Side-chain swaps in an antibody Fv against a Duganella RelE/ParE family toxin

The starting design was an antibody Fv modelled with both chains against a type II toxin-antitoxin system RelE/ParE family toxin from Duganella. Nothing here was made or tested; all structures and binding effects were computed.

Target sequence: MTLPITFDPAATADVVDAVHWYEGQRKGLGARFYAEMTRVVKLAAAHPLRYPLTQSDIRRISLHRFPYSIYFRVEPKRLVVLAVFHARRNPSRLTP

Starting design: VH: QVQLQQSGAELARPGASVKLSCKATGYNFTTRAIQWVKQRPGQGMEWIGAIYPASGSARYTQKFKGKATLTADKSSSTAFMQLRSLASEDSAVYYCARFVWGFPPGHGTYWGQGTTLTVSS VL: QAVVTQESALTTSPGETVTLTCRSSTGAVTDDNFVNWVQEKPDHLFTGLIGGDNFRFPGVPARFSGSLIGDKAALTITGAQTEDEAIYFCALLYIRDAVFGGGTKLTVL

Structure prediction before any mutation:
């Protein structure tokens, strides 16, 4: 069962900024980012409790082909996307 | 170049209200939130909240709910903070800023020059 | 509400390596806190240095680096210079909220 999806205004701004930036790097790359972001949000909405908590009631799911993560909260009748942040996995975190 | 130009120093009496402004230039004003920060000597810096110009929505820390009101005017690319019921502890330098949270490619951080508010009898 | 704690003051010398730290009251600092480091010089001159724990903003000297060490965020200045004398703030993002540390005054003698 897939929860309805709502984007917080901050998250919408994050997406618009990312799409604009990628499209400026290469024609069509913004559309690819948007397509993967959408697919990943829908995956979270279908399986909302599968993804790890980061703080309080906020969960994270990461994009595969882009260094972005989606932060969301599960509400009884919807999934709320709170942020879509560029987040690079840093190997140095594993070796201080 | 991205610039945040803040309004000039304010002198106010206890109980009054003041409205501070932050004009953004050099980017599409609606694409990013404007953050507001308070700095008092010896108190460090306090995040007040953020205004999201596209929607007009604002977020506040608990301490500043009821004290601060954040708004934006898209036509002038200007963010505003109103502080009400002024008291001596509201005397501070107030900054608007555009933070970039995370590693967004091609983005930097930008700070206004600050607005000094003095509340005195 | 989270509290972010920094050393109040540190002293170093030109050419030395110095590390400033930033601790969260809520637990270990992680990638999800998107640590930012900001430098304040006299007359309220703020410069963003590091975002997202180790991204150096354009124009920031290479001697500045960010990392996570143990459960803290760290700003390392490798080969400190006299112009690095300043107050350094870290800020932690808790997604819907941001919290600044109290700032570290770095003296370079």
């Amino acid at each position: 069962m897939t929860l309805p999806i709502t984007f917080d205004p901050a998250a919408t701004a994050d997406v618009v900024d990312a799409v604009h930036w990628y499209e400026g790097q290469r024609k069509g790359l913004g559309a690819r980012f948007y397509a993967e972001m959408t697919r990943v949000v829908k995956l979270a909405a279908a399986h909302p409790l599968r993804y790890p908590l980061t703080q309080s009631d906020i969960r994270r799911i990461s994009l595969h082909r882009f260094p972005y993560s989606i932060y969301f909260r599960v509400e009884p009748k919807r999934l709320v996307v709170l942020a879509v942040f560029h987040a690079r996995r840093n190997p140095s975190r594993l070796t201080p | 170049q991205v610039q945040l130009q803040q309004s000039g120093a304010e002198l106010a009496r206890p109980g009054a209200s003041v409205k501070l402004s932050c004009k953004a230039t050099g980017y599409n004003f609606t694409t990013r939130a404007i953050q507001w920060v308070k700095q008092r000597p010896g108190q460090g810096m306090e995040w007040i909240g953020a205004i999201y110009p596209a929607s007009g929505s604002a977020r506040y820390t608990q301490k500043f709910k009821g004290k601060a009101t954040l708004t934006a005017d898209k036509s002038s690319s200007t963010a505003f903070m109103q502080l009400r019921s002024l008291a001596s502890e509201d005397s501070a330098v107030y900054y608007c800023a555009r933070f970039v949270w995370g590693f967004p490619p091609g983005h930097g951080t930008y700070w206004g020059q600050g607005t000094t508010l003095t509340v005195s009898s | 509400q989270a509290v972010v704690t920094q050393e109040s003051a540190l002293t170093t010398s030109p050419g030395e390596t110095v590390t400033l730290t930033c601790r969260s009251s809520t637990g270990a600092v992680t990638d999800d806190n998107f640590v930012n480091w900001v430098q304040e010089k006299p007359d309220h001159l703020f410069t963003g240095l590091i975002g997202g724990d180790n991204f150096r903003f354009p124009g920031v000297p290479a001697r500045f680096s960010g990392s996570l060490i143990g459960d803290k965020a760290a700003l390392t200045i490798t080969g400190a210079q006299t112009e690095d004398e300043a107050i350094y703030f870290c800020a932690l993002l808790y997604i819907r909220d941001a919290v600044f540390g109290g700032g570290t005054k770095l003296t370079v003698l």

Binder residues are marked HC (heavy chain) or LC (light chain), and unmarked residues are the target's. Numbering is sequential along each chain. The HC lay along the helix carrying Ala10, Asp17 and Trp21 and reached His86, while the LC covered the strand residues Ile58, Tyr71, Leu82 and Phe85. Each variant was compared with the parent sequence, the best design up to that point, and its swaps were carried forward only if it became the new parent.

The first variant had methionine in place of LC Phe34, which lay against Tyr71, Phe85 and Ala87, and serine in place of LC Tyr94, which touched Gln55. These swaps presumably made it an inferior binder to the parent sequence. The methionine reached only Phe85 and the serine held no steady contact, suggesting that the lost rings had supplied useful surface.

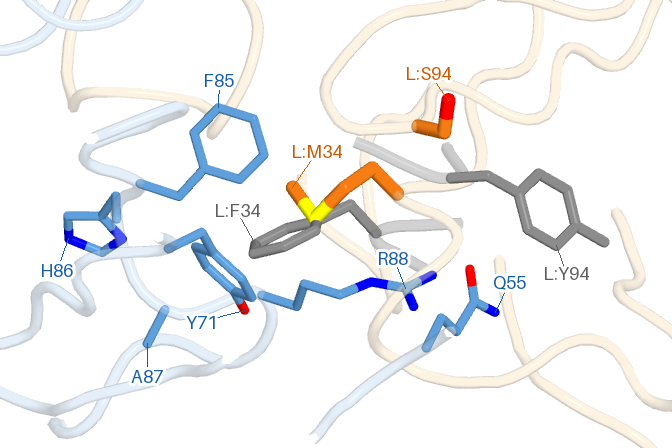
LC Phe34 to methionine and LC Tyr94 to serine near Gln55, Tyr71 and Phe85, with old side chains gray, new ones orange and target residues blue. The close-ups each come from a single predicted structure, whose polar contacts are dashed; the text goes by what most predictions agree on, which may be fewer bonds.

Glycine was next put in place of HC Pro105, which touched Trp21 and His86, and leucine in place of LC Asp31, which had no steady contact. The predicted bond with the target was about as strong as the parent's, and the parent stayed. Both new residues only grazed the target, but the pose shifted and LC Arg96 paired with Asp14, perhaps offsetting the loss.

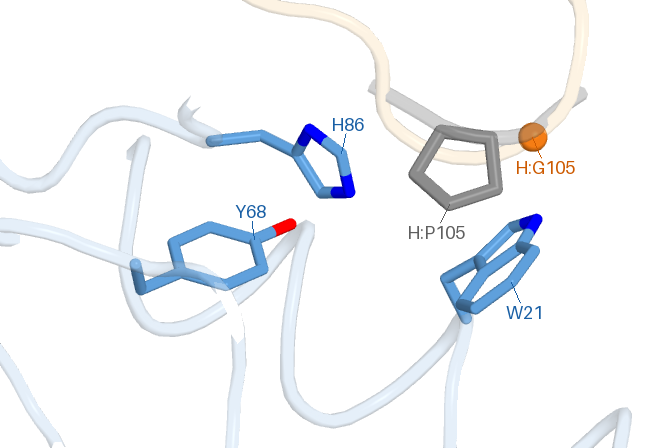
HC Pro105 to glycine, with Trp21, Tyr68 and His86.

Another variant had asparagine in place of HC Pro104, which brushed His86, isoleucine in place of LC Val29, which had no steady contact, and aspartate in place of LC Arg96, which lay on Leu82. One would expect it to bind far more weakly than the parent. No reliable pose emerged, so contacts could not explain the result.

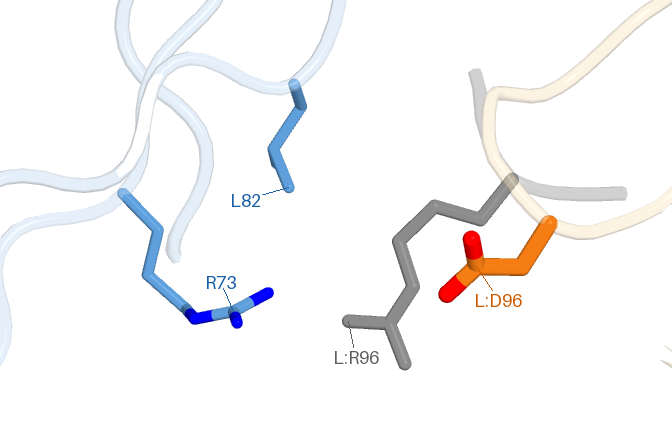
LC Arg96 to aspartate, overlaid on the earlier pose, with Arg73 and Leu82.

Lysine in place of HC Arg59, the salt-bridge partner of Asp8, was combined with glycine in place of LC Phe34, the ring against Tyr71, Phe85 and Ala87. Predicted affinity turned out lower. The pose shifted, the lysine found no steady partner and the glycine only skimmed Arg88. Losing either the charge pair or the aromatic packing could have been responsible.

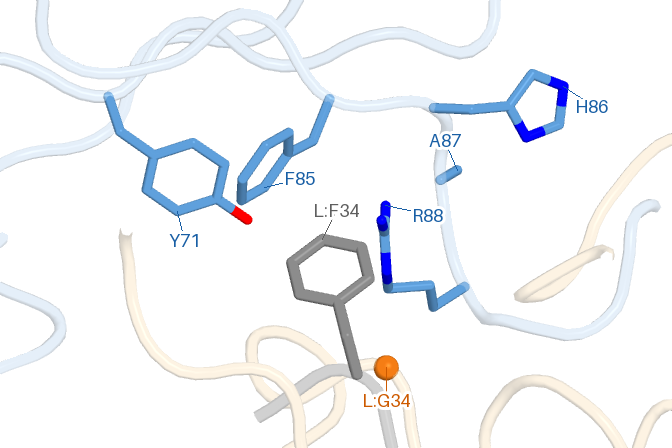
LC Phe34 to glycine, with Tyr71, Phe85 and Ala87.

Serine went in place of HC Gly102, which barely reached His86, and glycine in place of HC Phe103, which hydrogen-bonded to His86 through its backbone and touched His86 and Arg88. These swaps were predicted to favor binding, and the variant became the parent. The serine bonded to the His86 backbone, and in a shifted pose HC Pro104 met Trp21. Removing the bulky ring may have let the loop settle differently.

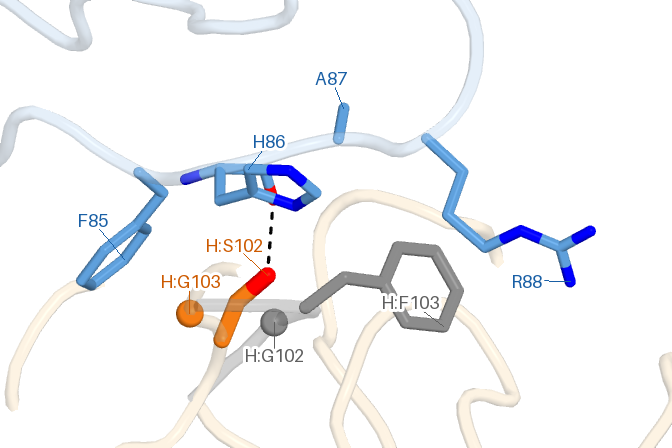
HC Gly102 to serine and HC Phe103 to glycine, with Phe85, His86 and Arg88.

The next variant had arginine in place of HC His107, which bonded to Asp17 and touched Trp21, and tyrosine in place of LC Arg96, which now contacted Ala10, Asp14, Leu82 and Phe85. It was presumably a superior binder and became the parent. The arginine formed a salt bridge with Asp17, while the tyrosine hydrogen-bonded to Asp57 and Arg73 and lay against Ile58 and Leu82. A polar-tipped ring plausibly suited this mixed patch, although either swap could have driven the gain.

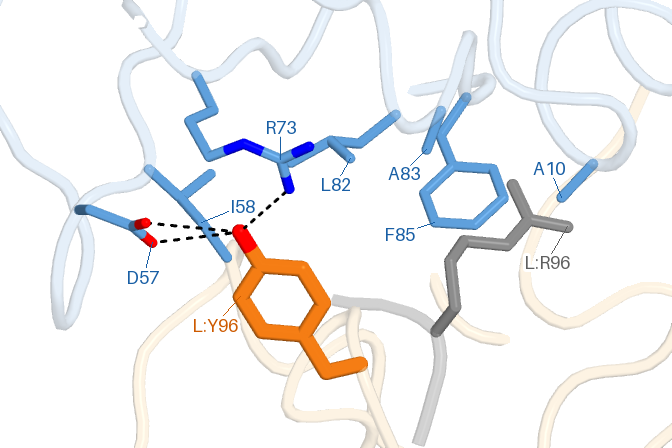
LC Arg96 to tyrosine, with Asp57, Ile58, Arg73 and Leu82.

Asparagine was put in place of HC Ser57, threonine in place of LC Asp53 and isoleucine in place of LC Leu93. The old residues touched, respectively, Pro9, the stretch from His86 to Arg88, and Phe85. The modelled bond was far weaker than the parent's. The asparagine still met Pro9, but the threonine had no steady contact and the isoleucine left Phe85, probably loosening the hold around Phe85 and His86.

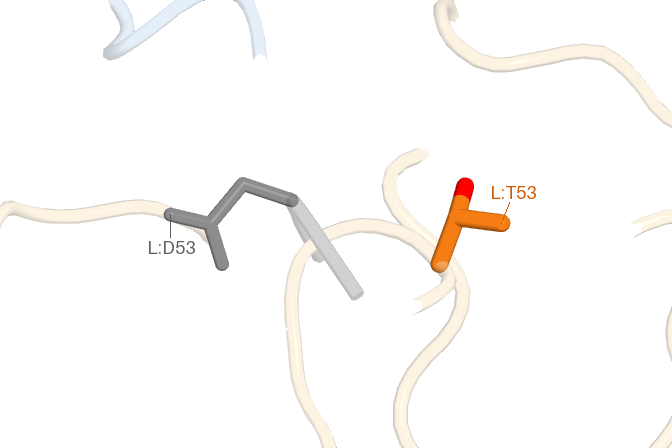
LC Asp53 to threonine, with the old binder overlaid on the new pose and no target residue near enough to draw.

A further variant had serine in place of HC Gly103, which grazed Tyr68 and His86, alanine in place of HC Pro105, modelled in this parent against Trp21 and His86, and tyrosine in place of LC Leu93, on Phe85. One would expect it to bind more tightly, and it became the parent. The serine hydrogen-bonded to Asp17, the tyrosine kept the Phe85 contact and the alanine only brushed Trp21. The added bond or the ring-to-ring packing may have helped.

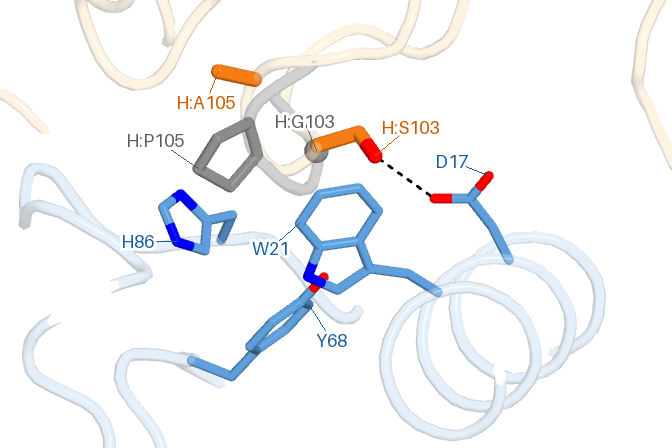
HC Gly103 to serine and HC Pro105 to alanine, with Asp17, Trp21 and His86.

Lysine in place of HC Arg59, now bonded to Asp8 and the Leu82 backbone, was paired with alanine in place of LC Tyr93, on Phe85. Computed affinity turned out far lower. The lysine kept only the Asp8 salt bridge, and the alanine had no steady contact. Lysine probably could not serve two partners as arginine's broad tip did, and alanine seemed too short for Phe85.

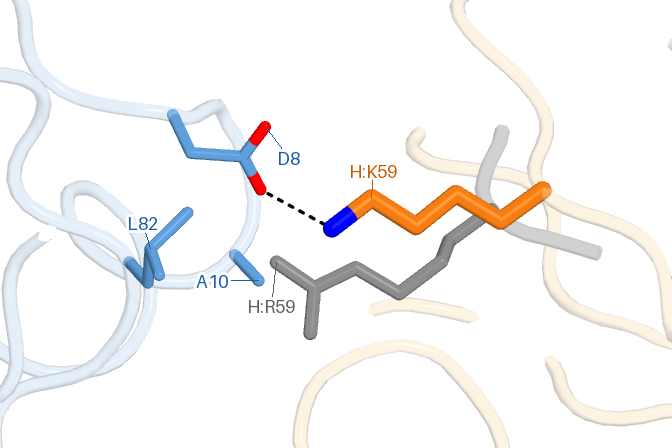
HC Arg59 to lysine, with Asp8, Ala10 and Leu82.

Glutamine went in place of HC Arg32, paired with Asp17, tryptophan in place of HC Tyr52, on Ala10 and Ala13, and leucine in place of LC Asp53, bonded to His86. The combination was predicted to disfavor binding. The glutamine made only a hydrogen bond to Asp17, the tryptophan lost Ala13 and the leucine left His86. Any of these losses could have contributed.

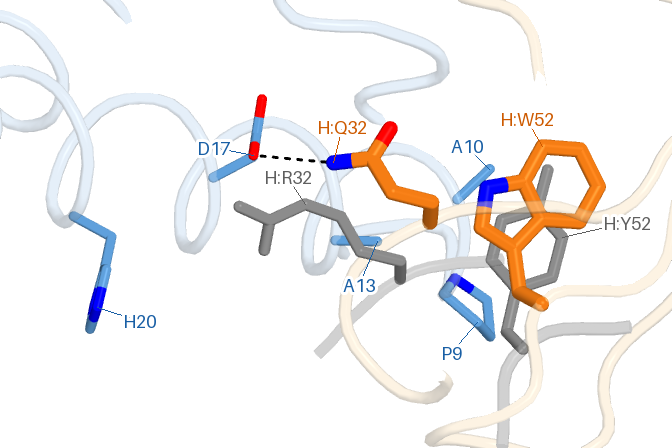
HC Arg32 to glutamine and HC Tyr52 to tryptophan, with Ala10, Ala13 and Asp17.

Tyrosine was put in place of both HC Ser57, beside Pro9, and LC Phe34, on Tyr71 and Phe85, with phenylalanine in place of LC Tyr96, bonded to Asp57 and Arg73. This presumably made a far inferior binder. No dependable pose was found, leaving the cause open, although phenylalanine lacks the hydroxyl that likely made those bonds.

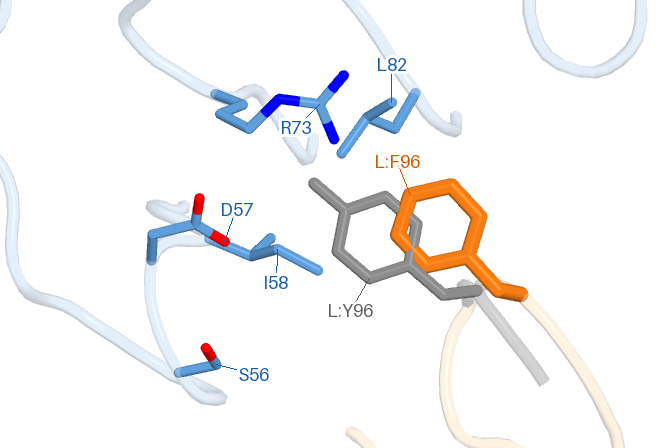
LC Tyr96 to phenylalanine, with Asp57, Ile58 and Arg73.

Phenylalanine in place of HC Ser55, which grazed Pro9, accompanied glutamate in place of LC Asp32, which touched Thr54 and bonded to Arg60 and Tyr71. The predicted bond with the target was much weaker. The phenylalanine met Thr12, and the glutamate kept the Arg60 salt bridge but lost the Tyr71 hydrogen bond. The longer acid may have fitted poorly, though its effect was not isolated.

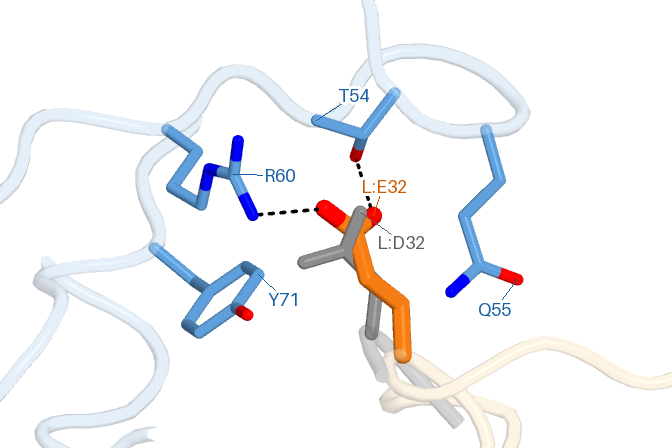
LC Asp32 to glutamate, with Thr54, Arg60 and Tyr71.

Alanine in place of LC Tyr93, on Phe85, was then combined with phenylalanine in place of LC Tyr94, on Gln55. One would expect this variant to bind far more weakly. The phenylalanine kept Gln55, but the alanine again lost Phe85, and the bond from HC Ser103 to Asp17 disappeared. Both variants with this alanine fared badly, suggesting a need for bulk there.

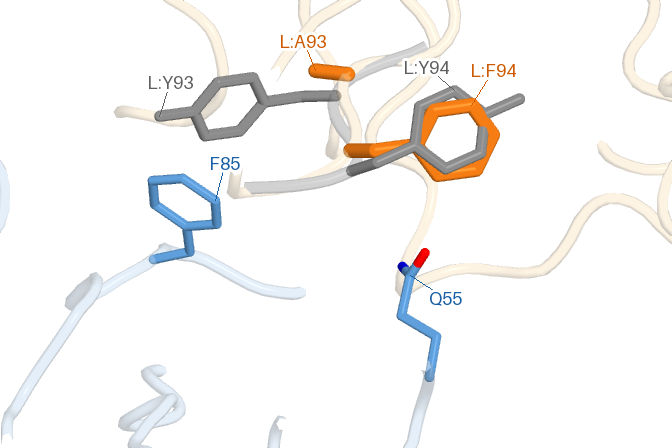
LC Tyr93 to alanine and LC Tyr94 to phenylalanine, with Gln55 and Phe85.

Another variant had glycine in place of HC Ser103, bonded to Asp17, phenylalanine in place of HC Pro104, against Trp21, Tyr68 and His86, and asparagine in place of LC Phe55, on His86 and Pro91. Predicted affinity turned out lower. The glycine and asparagine had no steady contacts, and the new ring missed Tyr68. Hydrogen bonds from HC Ser102 and LC Asp53 to His86 also vanished, pointing to a disturbed fit there.

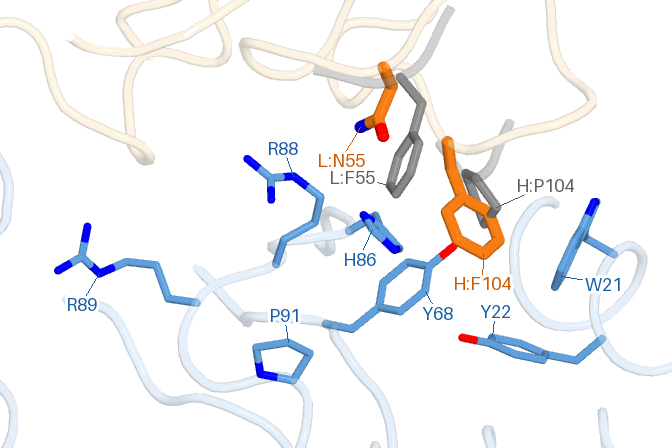
HC Pro104 to phenylalanine and LC Phe55 to asparagine, with Trp21, Tyr68, His86 and Pro91.

Serine went in place of LC Asn54, on Arg88, and arginine in place of LC Tyr96, which contacted Asp57, Ile58, Arg73 and Leu82. The pair was predicted to disfavor binding strongly. The serine barely reached Arg88, and the restored arginine sat close to Arg73. Charge repulsion, together with the loss of the tyrosine's contacts, was a likely cause.

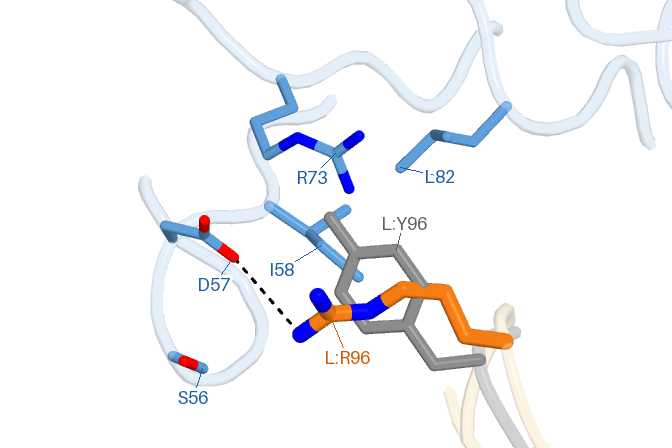
LC Tyr96 to arginine, with Asp57, Ile58 and Arg73.

Valine in place of HC Ser57, beside Pro9, was paired with glutamate in place of LC Asp32, bonded to Arg60 and Tyr71. The result was presumably a far inferior binder. Without a reliable pose, contacts offered no explanation, but both variants carrying this glutamate had dropped sharply.

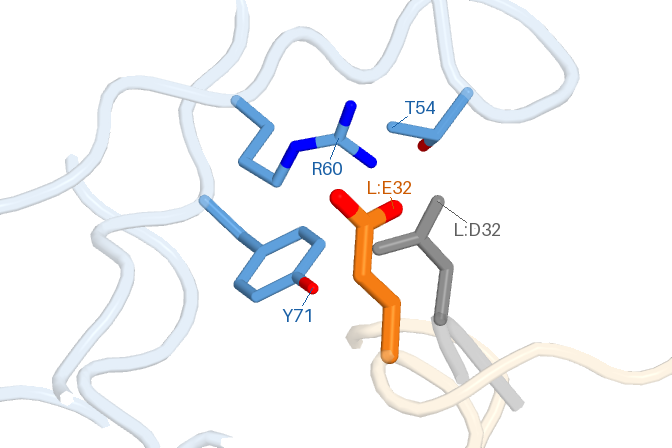
LC Asp32 to glutamate, overlaid on the earlier pose, with Thr54, Arg60 and Tyr71.

Isoleucine was put in place of LC Phe34, on Tyr71 and Phe85, and tryptophan in place of LC Phe55, on His86 and Pro91. The computed bond was far weaker than the parent's. The isoleucine lost Tyr71, and the tryptophan traded Pro91 for Trp21. The larger ring may have crowded HC Pro104, which lost Tyr68 and His86.

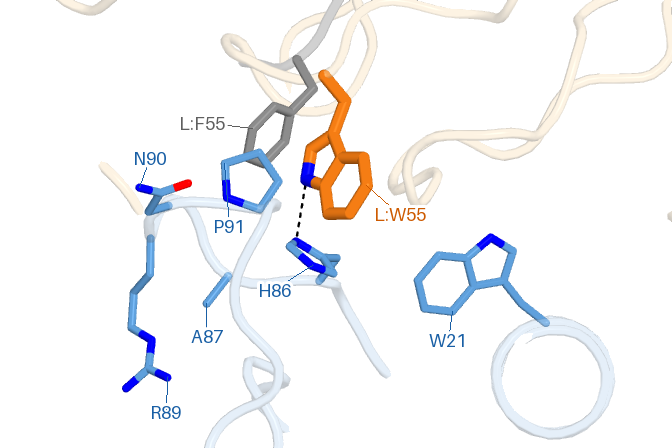
LC Phe55 to tryptophan, with Trp21, His86 and Pro91.

Proline in place of HC Ser57, beside Pro9, came with glutamine in place of HC Arg107, paired with Asp17. One would expect this variant to bind more weakly. The proline still touched Pro9, but the glutamine had no steady contact, so the missing salt bridge was the likelier cause.

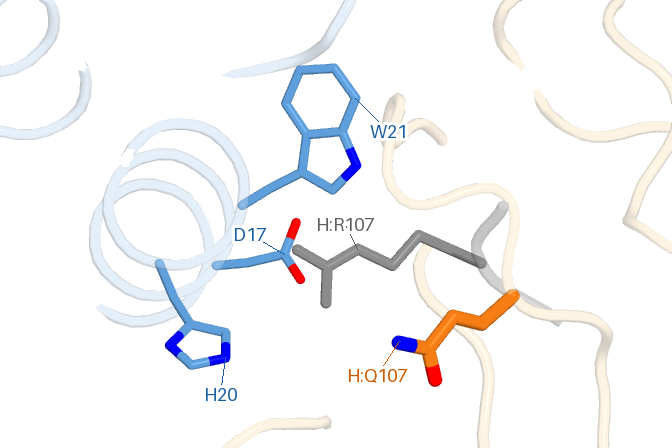
HC Arg107 to glutamine, with Asp17, His20 and Trp21.

The best design overall was the eighth variant, predicted to bind far better than the start and with a confidently modelled interface. It carried HC Ser102, HC Ser103, HC Ala105, HC Arg107, LC Tyr93 and LC Tyr96.

Final design: VH: QVQLQQSGAELARPGASVKLSCKATGYNFTTRAIQWVKQRPGQGMEWIGAIYPASGSARYTQKFKGKATLTADKSSSTAFMQLRSLASEDSAVYYCARFVWSSPAGRGTYWGQGTTLTVSS VL: QAVVTQESALTTSPGETVTLTCRSSTGAVTDDNFVNWVQEKPDHLFTGLIGGDNFRFPGVPARFSGSLIGDKAALTITGAQTEDEAIYFCALYYIYDAVFGGGTKLTVL

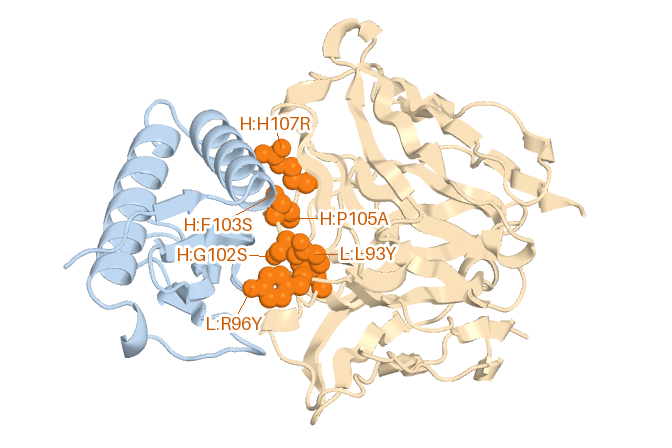
The final complex, with the target pale blue, the binder pale orange and side chains differing from the start as orange spheres.

Because swaps always came in groups, preferences at single positions remained inferences. On the acidic side of the target, the predictions favored arginine at HC 32 and HC 107 for Asp17, and at HC 59 for Asp8 and the Leu82 backbone. They favored compact residues in the third HC loop: serines at HC 102 and HC 103 to hydrogen-bond to His86 and Asp17, and proline at HC 104 against Trp21, Tyr68 and His86. Across the strands, they favored phenylalanine at LC 34 and tyrosine at LC 93 around Phe85, and tyrosine at LC 96 to cover Ile58 and Leu82 while bonding to Asp57 and Arg73. Aspartate at LC 32 suited Arg60 and Tyr71, and aspartate at LC 53 and phenylalanine at LC 55 suited His86.

The predictions argued against a positive charge beside Arg73, a longer acid at LC 32, a small residue at LC 93, replacement of LC Phe34 or HC Ser57, and neutral residues in place of the arginines facing Asp17.